The starting design is a 90-residue helical minibinder that sits on a PPOX class F420-dependent oxidoreductase, touching it with two helices and the loop that follows the first. The binding effects described here are computed predictions, as are the structures, and nothing has been measured.

Target sequence: MTNSSITPVAFDESLRALLDAKNFASVATLGPDGAPHNSVVWIKREGDTVLFSSTDGRQKLRNLRRDPRVSLTVFDLANPYHSAEIRGTAEILPDADKRLPHELSHKYLGIDPPAEKDEETRLIIRVVPRRVVAFSA

Starting binder sequence: GEEDIEEFKRELAEEMLLDPFDIDYDGLSAEELKKMIKEAREMIRKYRKQLEKTDNPRRKELIKLAIAFLAAVVAVLEAQLRELEEEEKQ

The predicted pose of the binder on its target:
Amino acid sequence: MTNSSITPVAFDESLRALLDAKNFASVATLGPDGAPHNSVVWIKREGDTVLFSSTDGRQKLRNLRRDPRVSLTVFDLANPYHSAEIRGTAEILPDADKRLPHELSHKYLGIDPPAEKDEETRLIIRVVPRRVVAFSA
Amino acid sequence: GEEDIEEFKRELAEEMLLDPFDIDYDGLSAEELKKMIKEAREMIRKYRKQLEKTDNPRRKELIKLAIAFLAAVVAVLEAQLRELEEEEKQ
Repeated sequence: MTNSSITPVAFDESLRALLDAKNFASVATLGPDGAPHNSVVWIKREGDTVLFSSTDGRQKLRNLRRDPRVSLTVFDLANPYHSAEIRGTAEILPDADKRLPHELSHKYLGIDPPAEKDEETRLIIRVVPRRVVAFSA
Repeated sequence: GEEDIEEFKRELAEEMLLDPFDIDYDGLSAEELKKMIKEAREMIRKYRKQLEKTDNPRRKELIKLAIAFLAAVVAVLEAQLRELEEEEKQ
């Protein structure tokens, strides 16, 4: 027996709807002393993963490079009795073409993003779920 | 009309899209955090006034989204500021 692999959790229809709507995610990462750090991000679901965008140099990226464990919490703004926590691991991917900021701007606002304001590198953070805890009353 | 909504979307994107609030909360000083909280609260007040004045349902929904996002950001910034100020007392 070679190993016990962690298989990504498939999202059900209810979770896909929560993630596809214009809800915000609270992102928890682990700081250098193990303390949790939180931030608020816009998200885009891609299959059974969740993406958010960040420029390079942010503390959340330093945290995730050291320890890829991540948690996303999402509440349905239209129905607060519907929420989910997605626990998983982060993959940090290049976004040289800045596709994710474009997709996020269209999802939330329905427009192209503004012209770039800085020269910092854009990255995609892909959360591969290991566990989902959902609540729906 | 439609042109007014598109212009408002551009204003929101400039103020909210990732860069102004995709920042390193833990890398900010207490002074920087206070400044950001003040700016975010000022934006919330501006948008609440706009919400009261508009009858356009599409504009109302965009304003509500902006307020909700800014409120979430303020909550995180205030928590970080409180943590930093508590550490400075030690």

Binder helix 1 rests K9 and A13 against target I111. The binder's acidic loop forms salt bridges from D19 to target R122 and from D22 to target K60. From helix 3, binder L65, F69 and A72 cover a largely hydrophobic patch that includes target F24, V40 and W42. Each trial makes replacements in the reference, the best binder so far, and is compared with it.

Trial 1 makes A72->Q in helix 3, where alanine lies against target V40. The variant is predicted to match the reference and is not kept. Glutamine also reaches target F24, so there appears to be room for a longer side chain, though little reward for it alone.

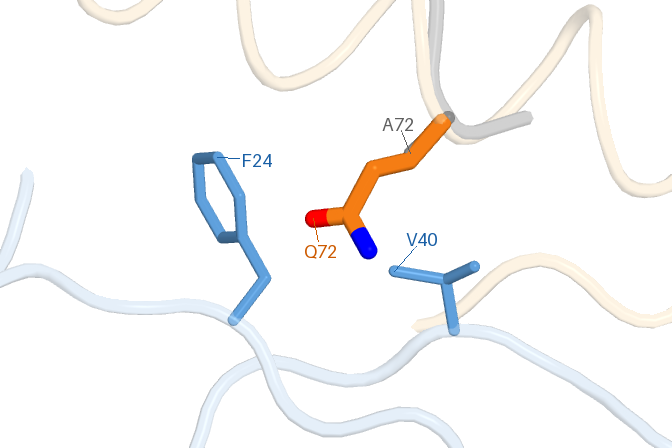
A72->Q beside target F24 and V40, with the old side chain in gray, the new one in orange and target residues in blue. The close-ups each come from a single predicted structure, whose polar contacts are dashed; only those that persist from model to model count as bonds in the text.

Trial 2 combines A13->L, L62->W and V76->P. Binder A13 rests on target I111, while in helix 3 L62 grazes target Y108 and L109, and V76 the N38 to V40 strand. Predicted affinity falls sharply, and no reliable pose emerges. Proline may disrupt the helix, or the larger side chains may crowd the interface.

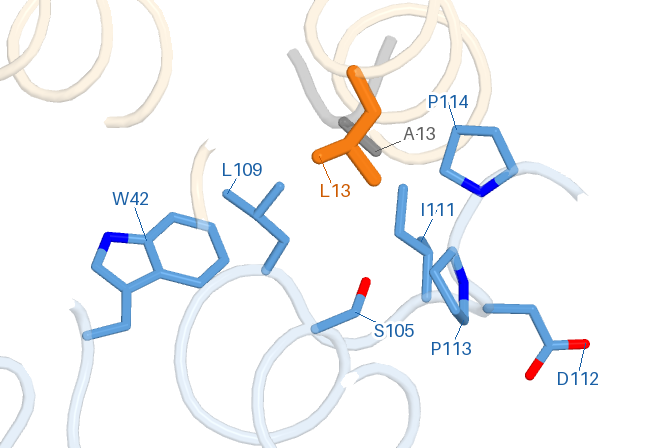
A13->L with target W42, S105, L109 and I111 to P114.

Trial 3 tests F69->I, at a helix 3 position lying across target F24, V40 and W42. This variant is expected to bind far less strongly, and it cannot be placed with confidence. A shorter, branched side chain probably cannot cover this aromatic patch as the flat phenyl ring does.

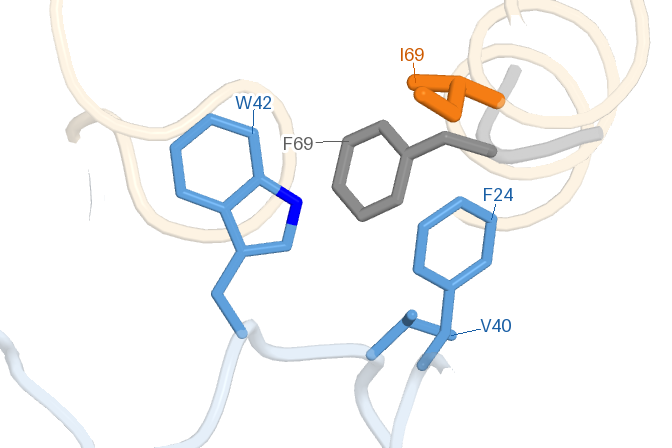
F69->I with target F24, V40 and W42.

Trial 4 joins L17->S, at a helix 1 position without steady contact, to D22->Y and I23->F in the loop. Binder D22 bonds to target T55, R58 and K60, and I23 brushes the latter two. The set underperforms the reference in prediction. Y22 hydrogen-bonds to target R122 instead, F23 only skims K60, and S17 stays clear. Losing an acid beside a basic surface is one plausible cost.

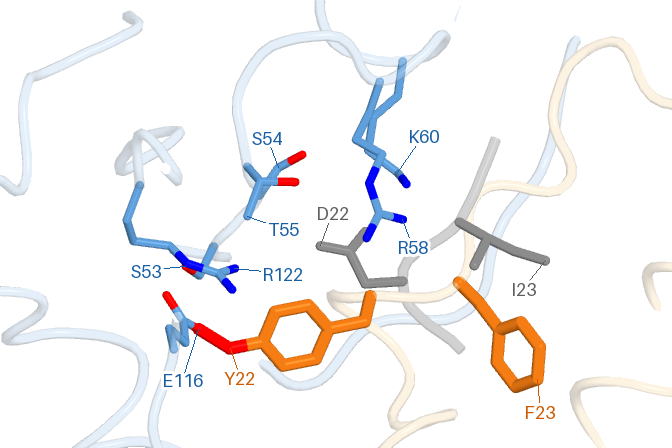
D22->Y and I23->F near target T55, R58, K60 and R122.

Trial 5 introduces L65->S in helix 3, where leucine nestles against target K22, F24 and Y108. Computed affinity drops steeply, leaving no dependable pose. A small polar serine presumably cannot supply the nonpolar surface that these rings favor.

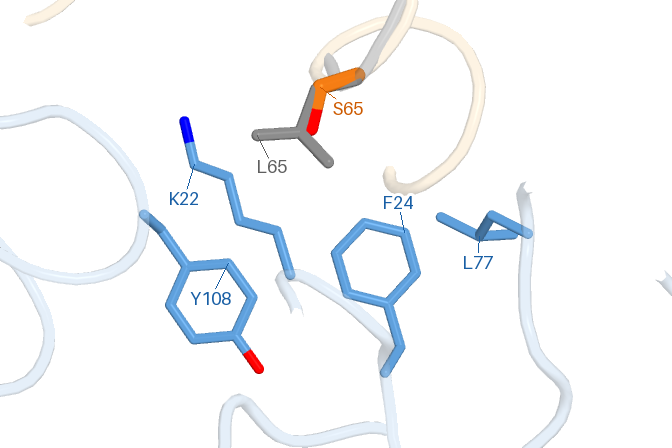
L65->S laid onto the reference pose, with target K22, F24, L77 and Y108.

Trial 6 makes I23->D, at the loop position that brushes target R58 and K60. The variant is predicted to bind more strongly and becomes the reference. Aspartate itself only grazes target R58, but the pose shifts: binder M16 meets target F24 and W42, and binder L17 meets target P101, while the bridge from binder D19 to target R122 is lost. An acid may suit this basic neighborhood, with the benefit arising through the reseating of helix 1.

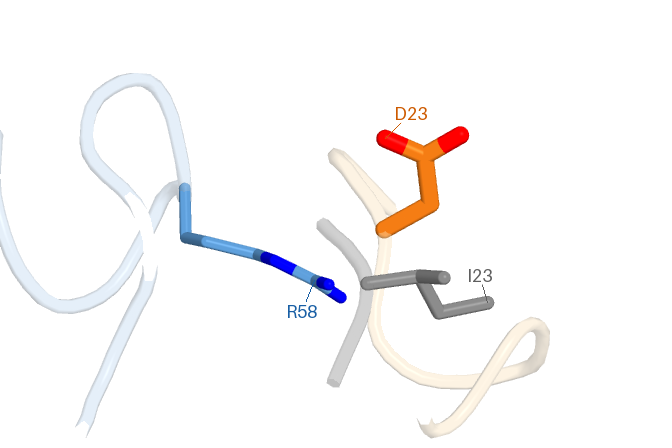
I23->D beside target R58.

Trial 7 combines R10->Y and L18->V in helix 1 with L65->A. Binder R10 touches target I111, L65 touches target F24, and L18 lies on target P114 and E116, its backbone bonded to R58. The set is predicted to fall far short of the reference. Y10 adds target P114, but V18 and A65 keep only glancing contacts. Shortening both leucines probably leaves the interface underfilled.

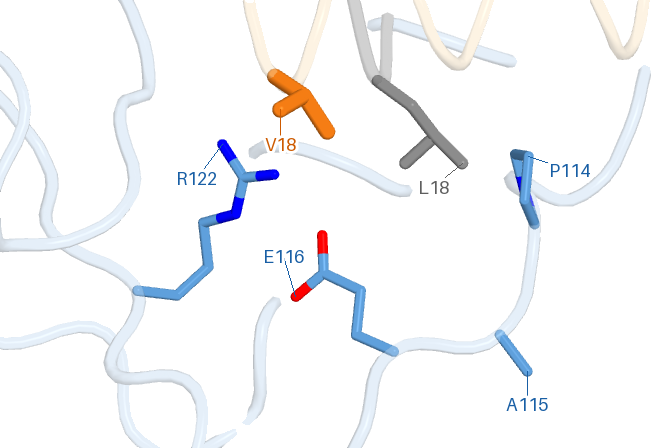
L18->V with target P114, A115, E116 and R122.

Trial 8 brings together D19->W, D22->Q and F69->Q. Both binder aspartates make backbone bonds to target R58, D22 also pairs with target K60, and F69 covers target F24 and V40. Modelled affinity falls a long way. In a shifted pose, W19 loses steady contact and Q22 leaves the basic residues, although Q69 hydrogen-bonds to target W42. That bond seems a poor exchange for the acids and the ring.

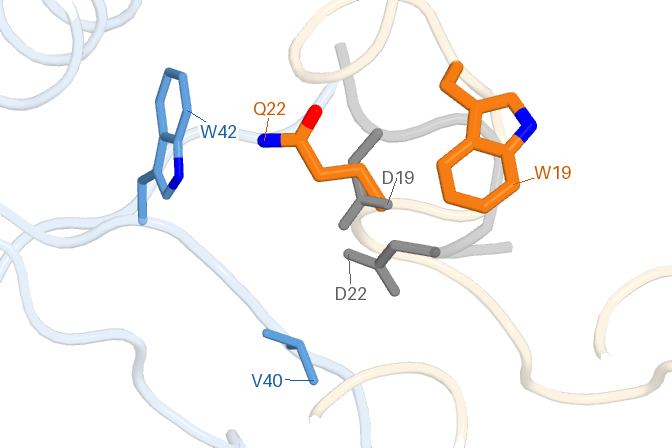
D22->Q and D19->W near target V40 and W42, with the old binder laid onto the new pose.

Trial 9 makes R10->Q, L12->R and L65->M, whose original side chains touch target I111, L109 and F24, respectively. The variant is expected to bind much less strongly and yields no trustworthy pose. Placing a charge against target L109 could be costly, but its effect cannot be separated from the others.

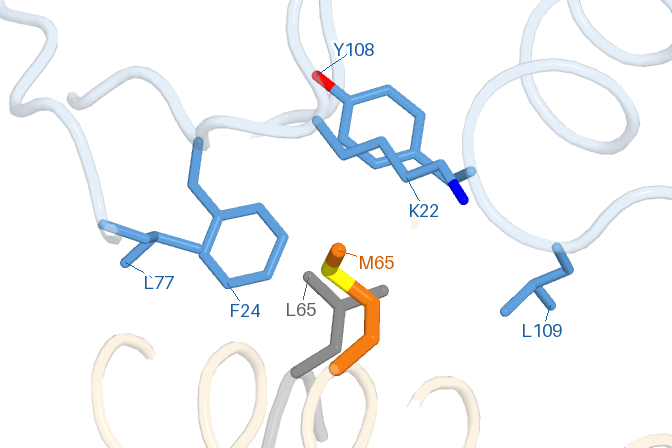
L65->M with target K22, F24, L77, Y108 and L109.

Trial 10 tests L17->Q, D22->Q and V73->Y. Binder L17 sits on target W42 and P101, D22 engages target R58 and K60, and V73 in helix 3 meets target V40. The set substantially underperforms the reference in prediction. Q17 and Y73 have no steady partners, Q22 merely skims target R58, and binder L18 loses its contacts too. The end of helix 1 appears to loosen.

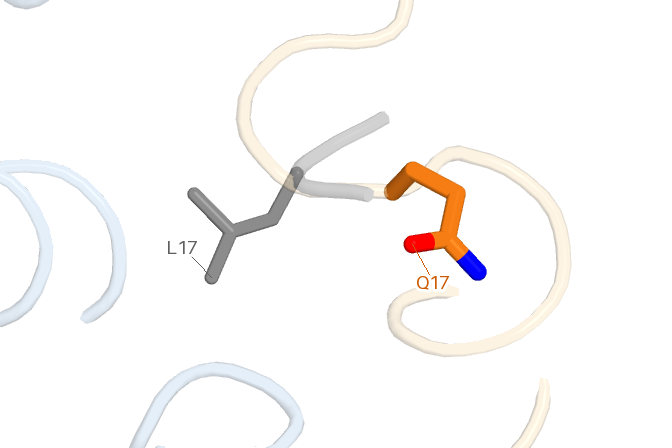
L17->Q, with the old binder laid onto the new pose and no target residue close enough to draw.

Trial 11 alters helix 3 with F69->Y, V73->I and V76->K. Binder F69 touches target F24 and V40, V73 touches V40, and V76 touches N38. Predicted affinity is far lower, and the placement is uncertain. Every side chain grows, so this face may have too little room for them all.

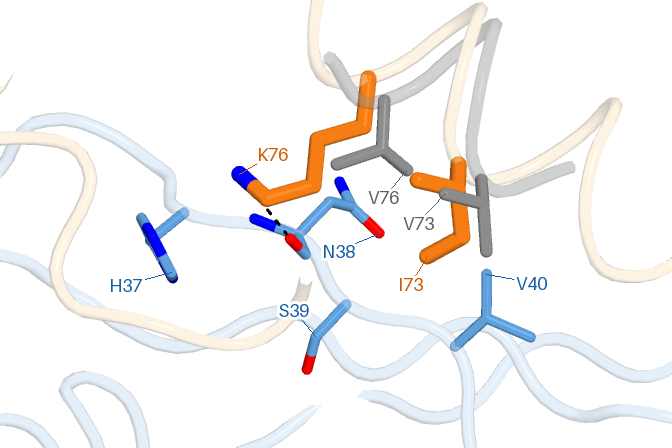
V76->K and V73->I along target H37 to V40.

Trial 12 combines D26->H, A40->Y and A72->Q. Binder D26 in the loop grazes target Q59, A40 in helix 2 has no steady contact, and A72 meets target V40. The variant is predicted to bind far more strongly, and all three replacements enter the reference. H26 settles against target H37, Q72 adds target F24, and binder Y40 stays off the interface. Binder L17 also gains target L104 and S105, and binder L18 gains target P113, as several backbone bonds disappear. Better packing is the likely benefit, but no replacement can take sole credit, and A72->Q alone was neutral earlier.

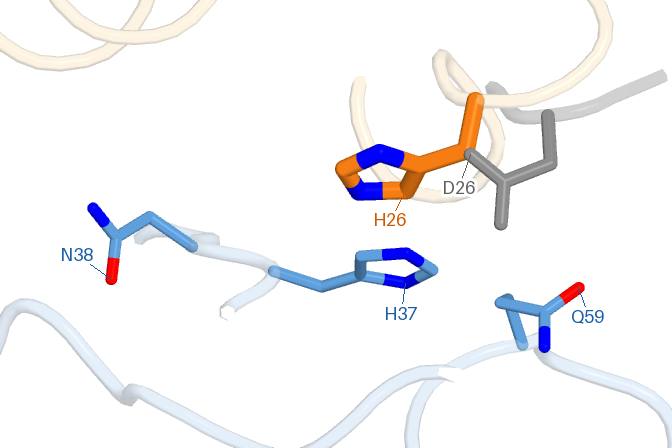
D26->H with target H37, N38 and Q59.

Trial 13 makes D24->H in the loop, where aspartate hydrogen-bonds to the backbone of target Q59. The variant is predicted to underperform the reference. Histidine finds no steady contact, and it may suit this arginine-rich stretch less well than an acid.

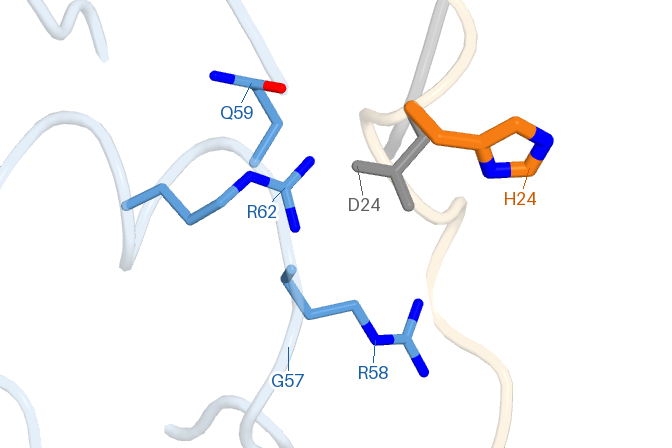
D24->H near target G57, R58, Q59 and R62.

Trial 14 tries D24->E at the same aspartate, bonded to target Q59. Computed affinity holds, and the reference is unchanged. Glutamate preserves the bond, and binder D22 gains a salt bridge to target K60. Either acid appears acceptable here.

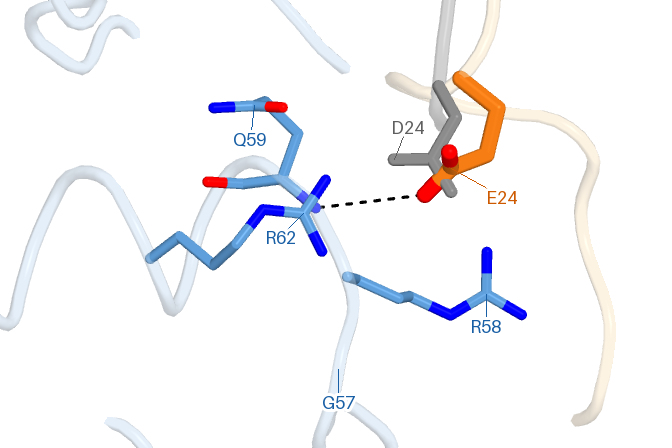
D24->E near target G57, R58, Q59 and R62.

Trial 15 joins D24->E to A13->L and L77->V. Binder D24 bonds to target Q59, A13 now rests on target P114, and L77 in helix 3 has no steady partner. The variant is expected to bind less strongly. E24 keeps its bond, V77 stays clear, and L13 spreads across target W42, L109, I111, P113 and P114. However, binder L17 loses target S105 and binder L18 loses target E116, so the added bulk may displace its neighbors.

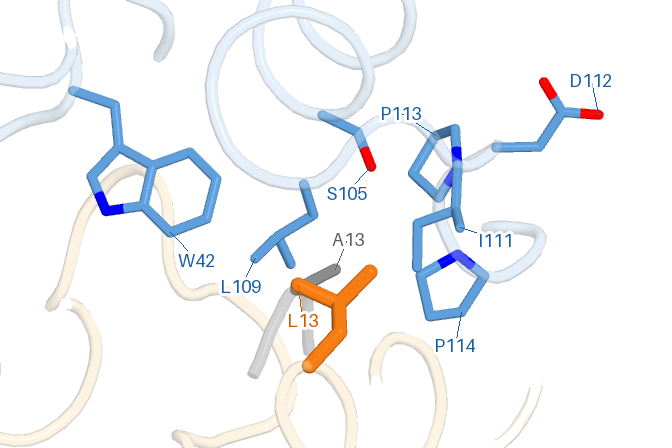
A13->L among target W42, S105, L109 and I111 to P114.

Trial 16 makes I63->L, at a helix 3 position with no steady target contact. It is predicted to match the reference and is not adopted. Leucine also stays off the interface, which probably explains why this conservative replacement matters little.

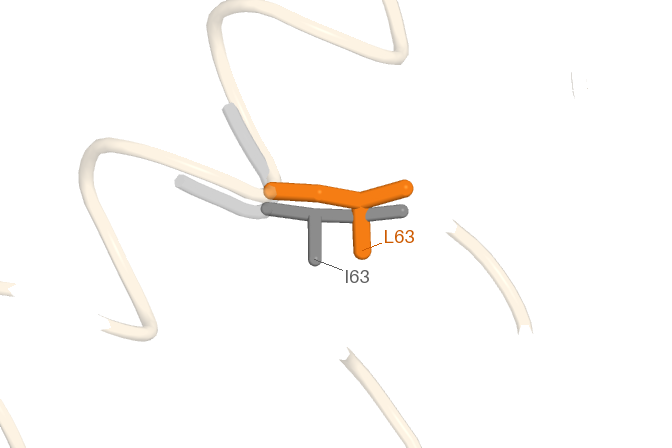
I63->L, with no target residue close enough to draw.

Trial 17 combines E6->L, D24->E and A68->G. Binder E6 in helix 1 skims target I111, D24 bonds to target Q59, and A68 in helix 3 lies against target L77. Predicted affinity rises, and this set is carried forward. L6 and G68 touch the target only lightly, E24 loses steady contact, and the backbone of binder M16 gains a bond to target W42. These contacts do not clearly explain the gain, though they suggest that the bond from binder position 24 is dispensable.

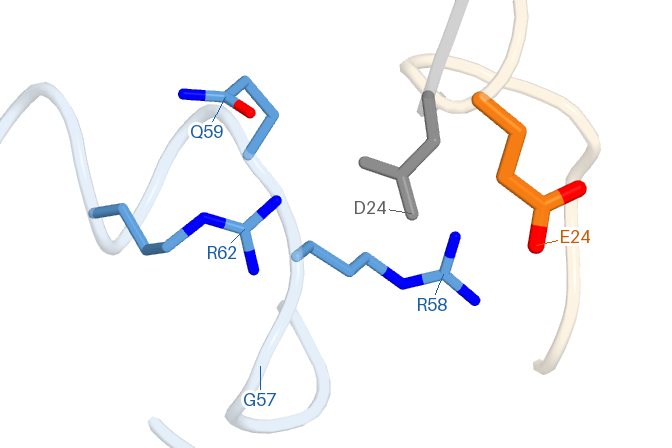
D24->E with target G57, R58, Q59 and R62.

Trial 18 tests P20->M in the loop, where the proline backbone hydrogen-bonds to target R58. The variant is expected to bind less strongly. Methionine makes no steady contact, and binder R10, M16 and L18 each lose an interaction. Proline's rigid ring may hold the loop in a shape that also positions helix 1.

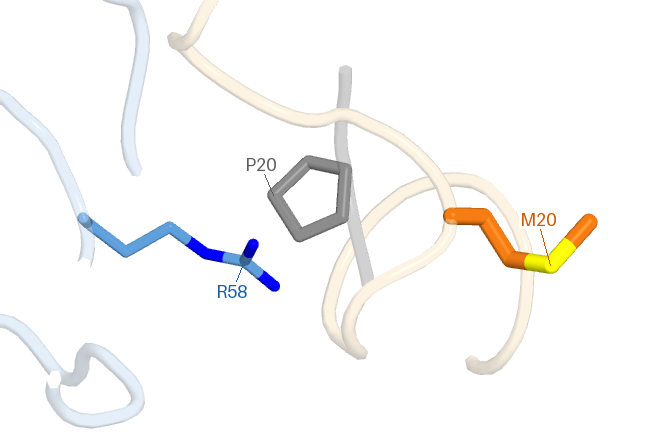
P20->M beside target R58.

Trial 19 combines A13->L, E14->D and P20->M. Binder A13 grazes target W42, S105, L109 and P114, neighboring E14 skims target P114, and P20 bonds to target R58. The set is predicted to underperform the reference by a wide margin. L13 packs more closely, but D14 has no steady contact, M20 only brushes target R58, and binder L17 again loses target S105. Crowding may compound the loss of proline.

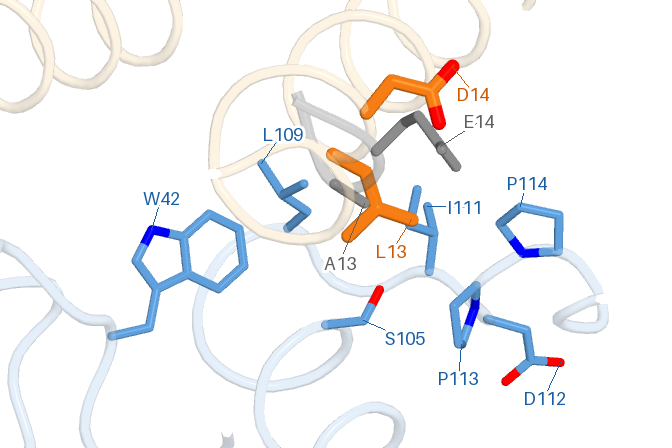
A13->L and E14->D near target W42, S105, L109 and I111 to P114.

The best design overall comes from trial 17 and carries E6->L, I23->D, D24->E, D26->H, A40->Y, A68->G and A72->Q. It is predicted to bind far more strongly than the start, with a confidently modelled interface.

Final binder sequence: GEEDILEFKRELAEEMLLDPFDDEYHGLSAEELKKMIKEYREMIRKYRKQLEKTDNPRRKELIKLAIGFLAQVVAVLEAQLRELEEEEKQ

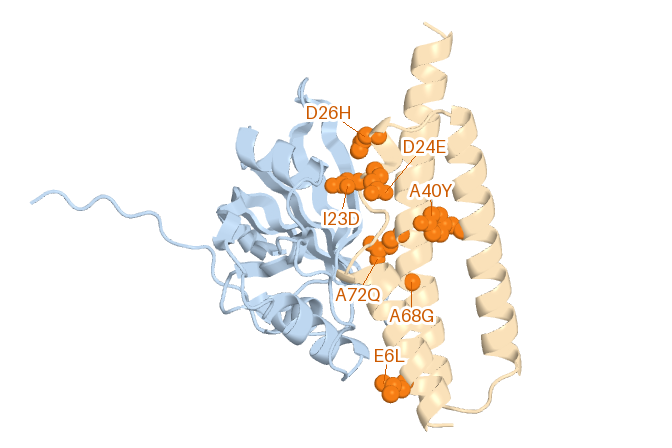
The final complex, with the target in pale blue, the binder in pale orange and the side chains that differ from the start as orange spheres.

For this target, the predictions favor a close hydrophobic fit flanking an acidic loop. Binder helix 3 needs L65 against target F24 and Y108, and the ring of F69 across target F24, V40 and W42. Single replacements support both positions. In binder helix 1, the favored arrangement has L12 on target L109, M16 on target W42, L17 against target P101, L104 and S105, and L18 beside target P113 and P114, although these positions are never tested alone.

In the binder loop, the predictions favor aspartates at 19, 22 and 23 along target R58 to K60, proline at 20 and either acid at 24, with histidine at 26 against target H37 as part of a beneficial set. They argue against removing these acids or the proline and against trimming the hydrophobic anchors. On the less certain evidence of combined replacements, they also discourage enlarging binder A13 or the helix 3 valines at 73 and 76.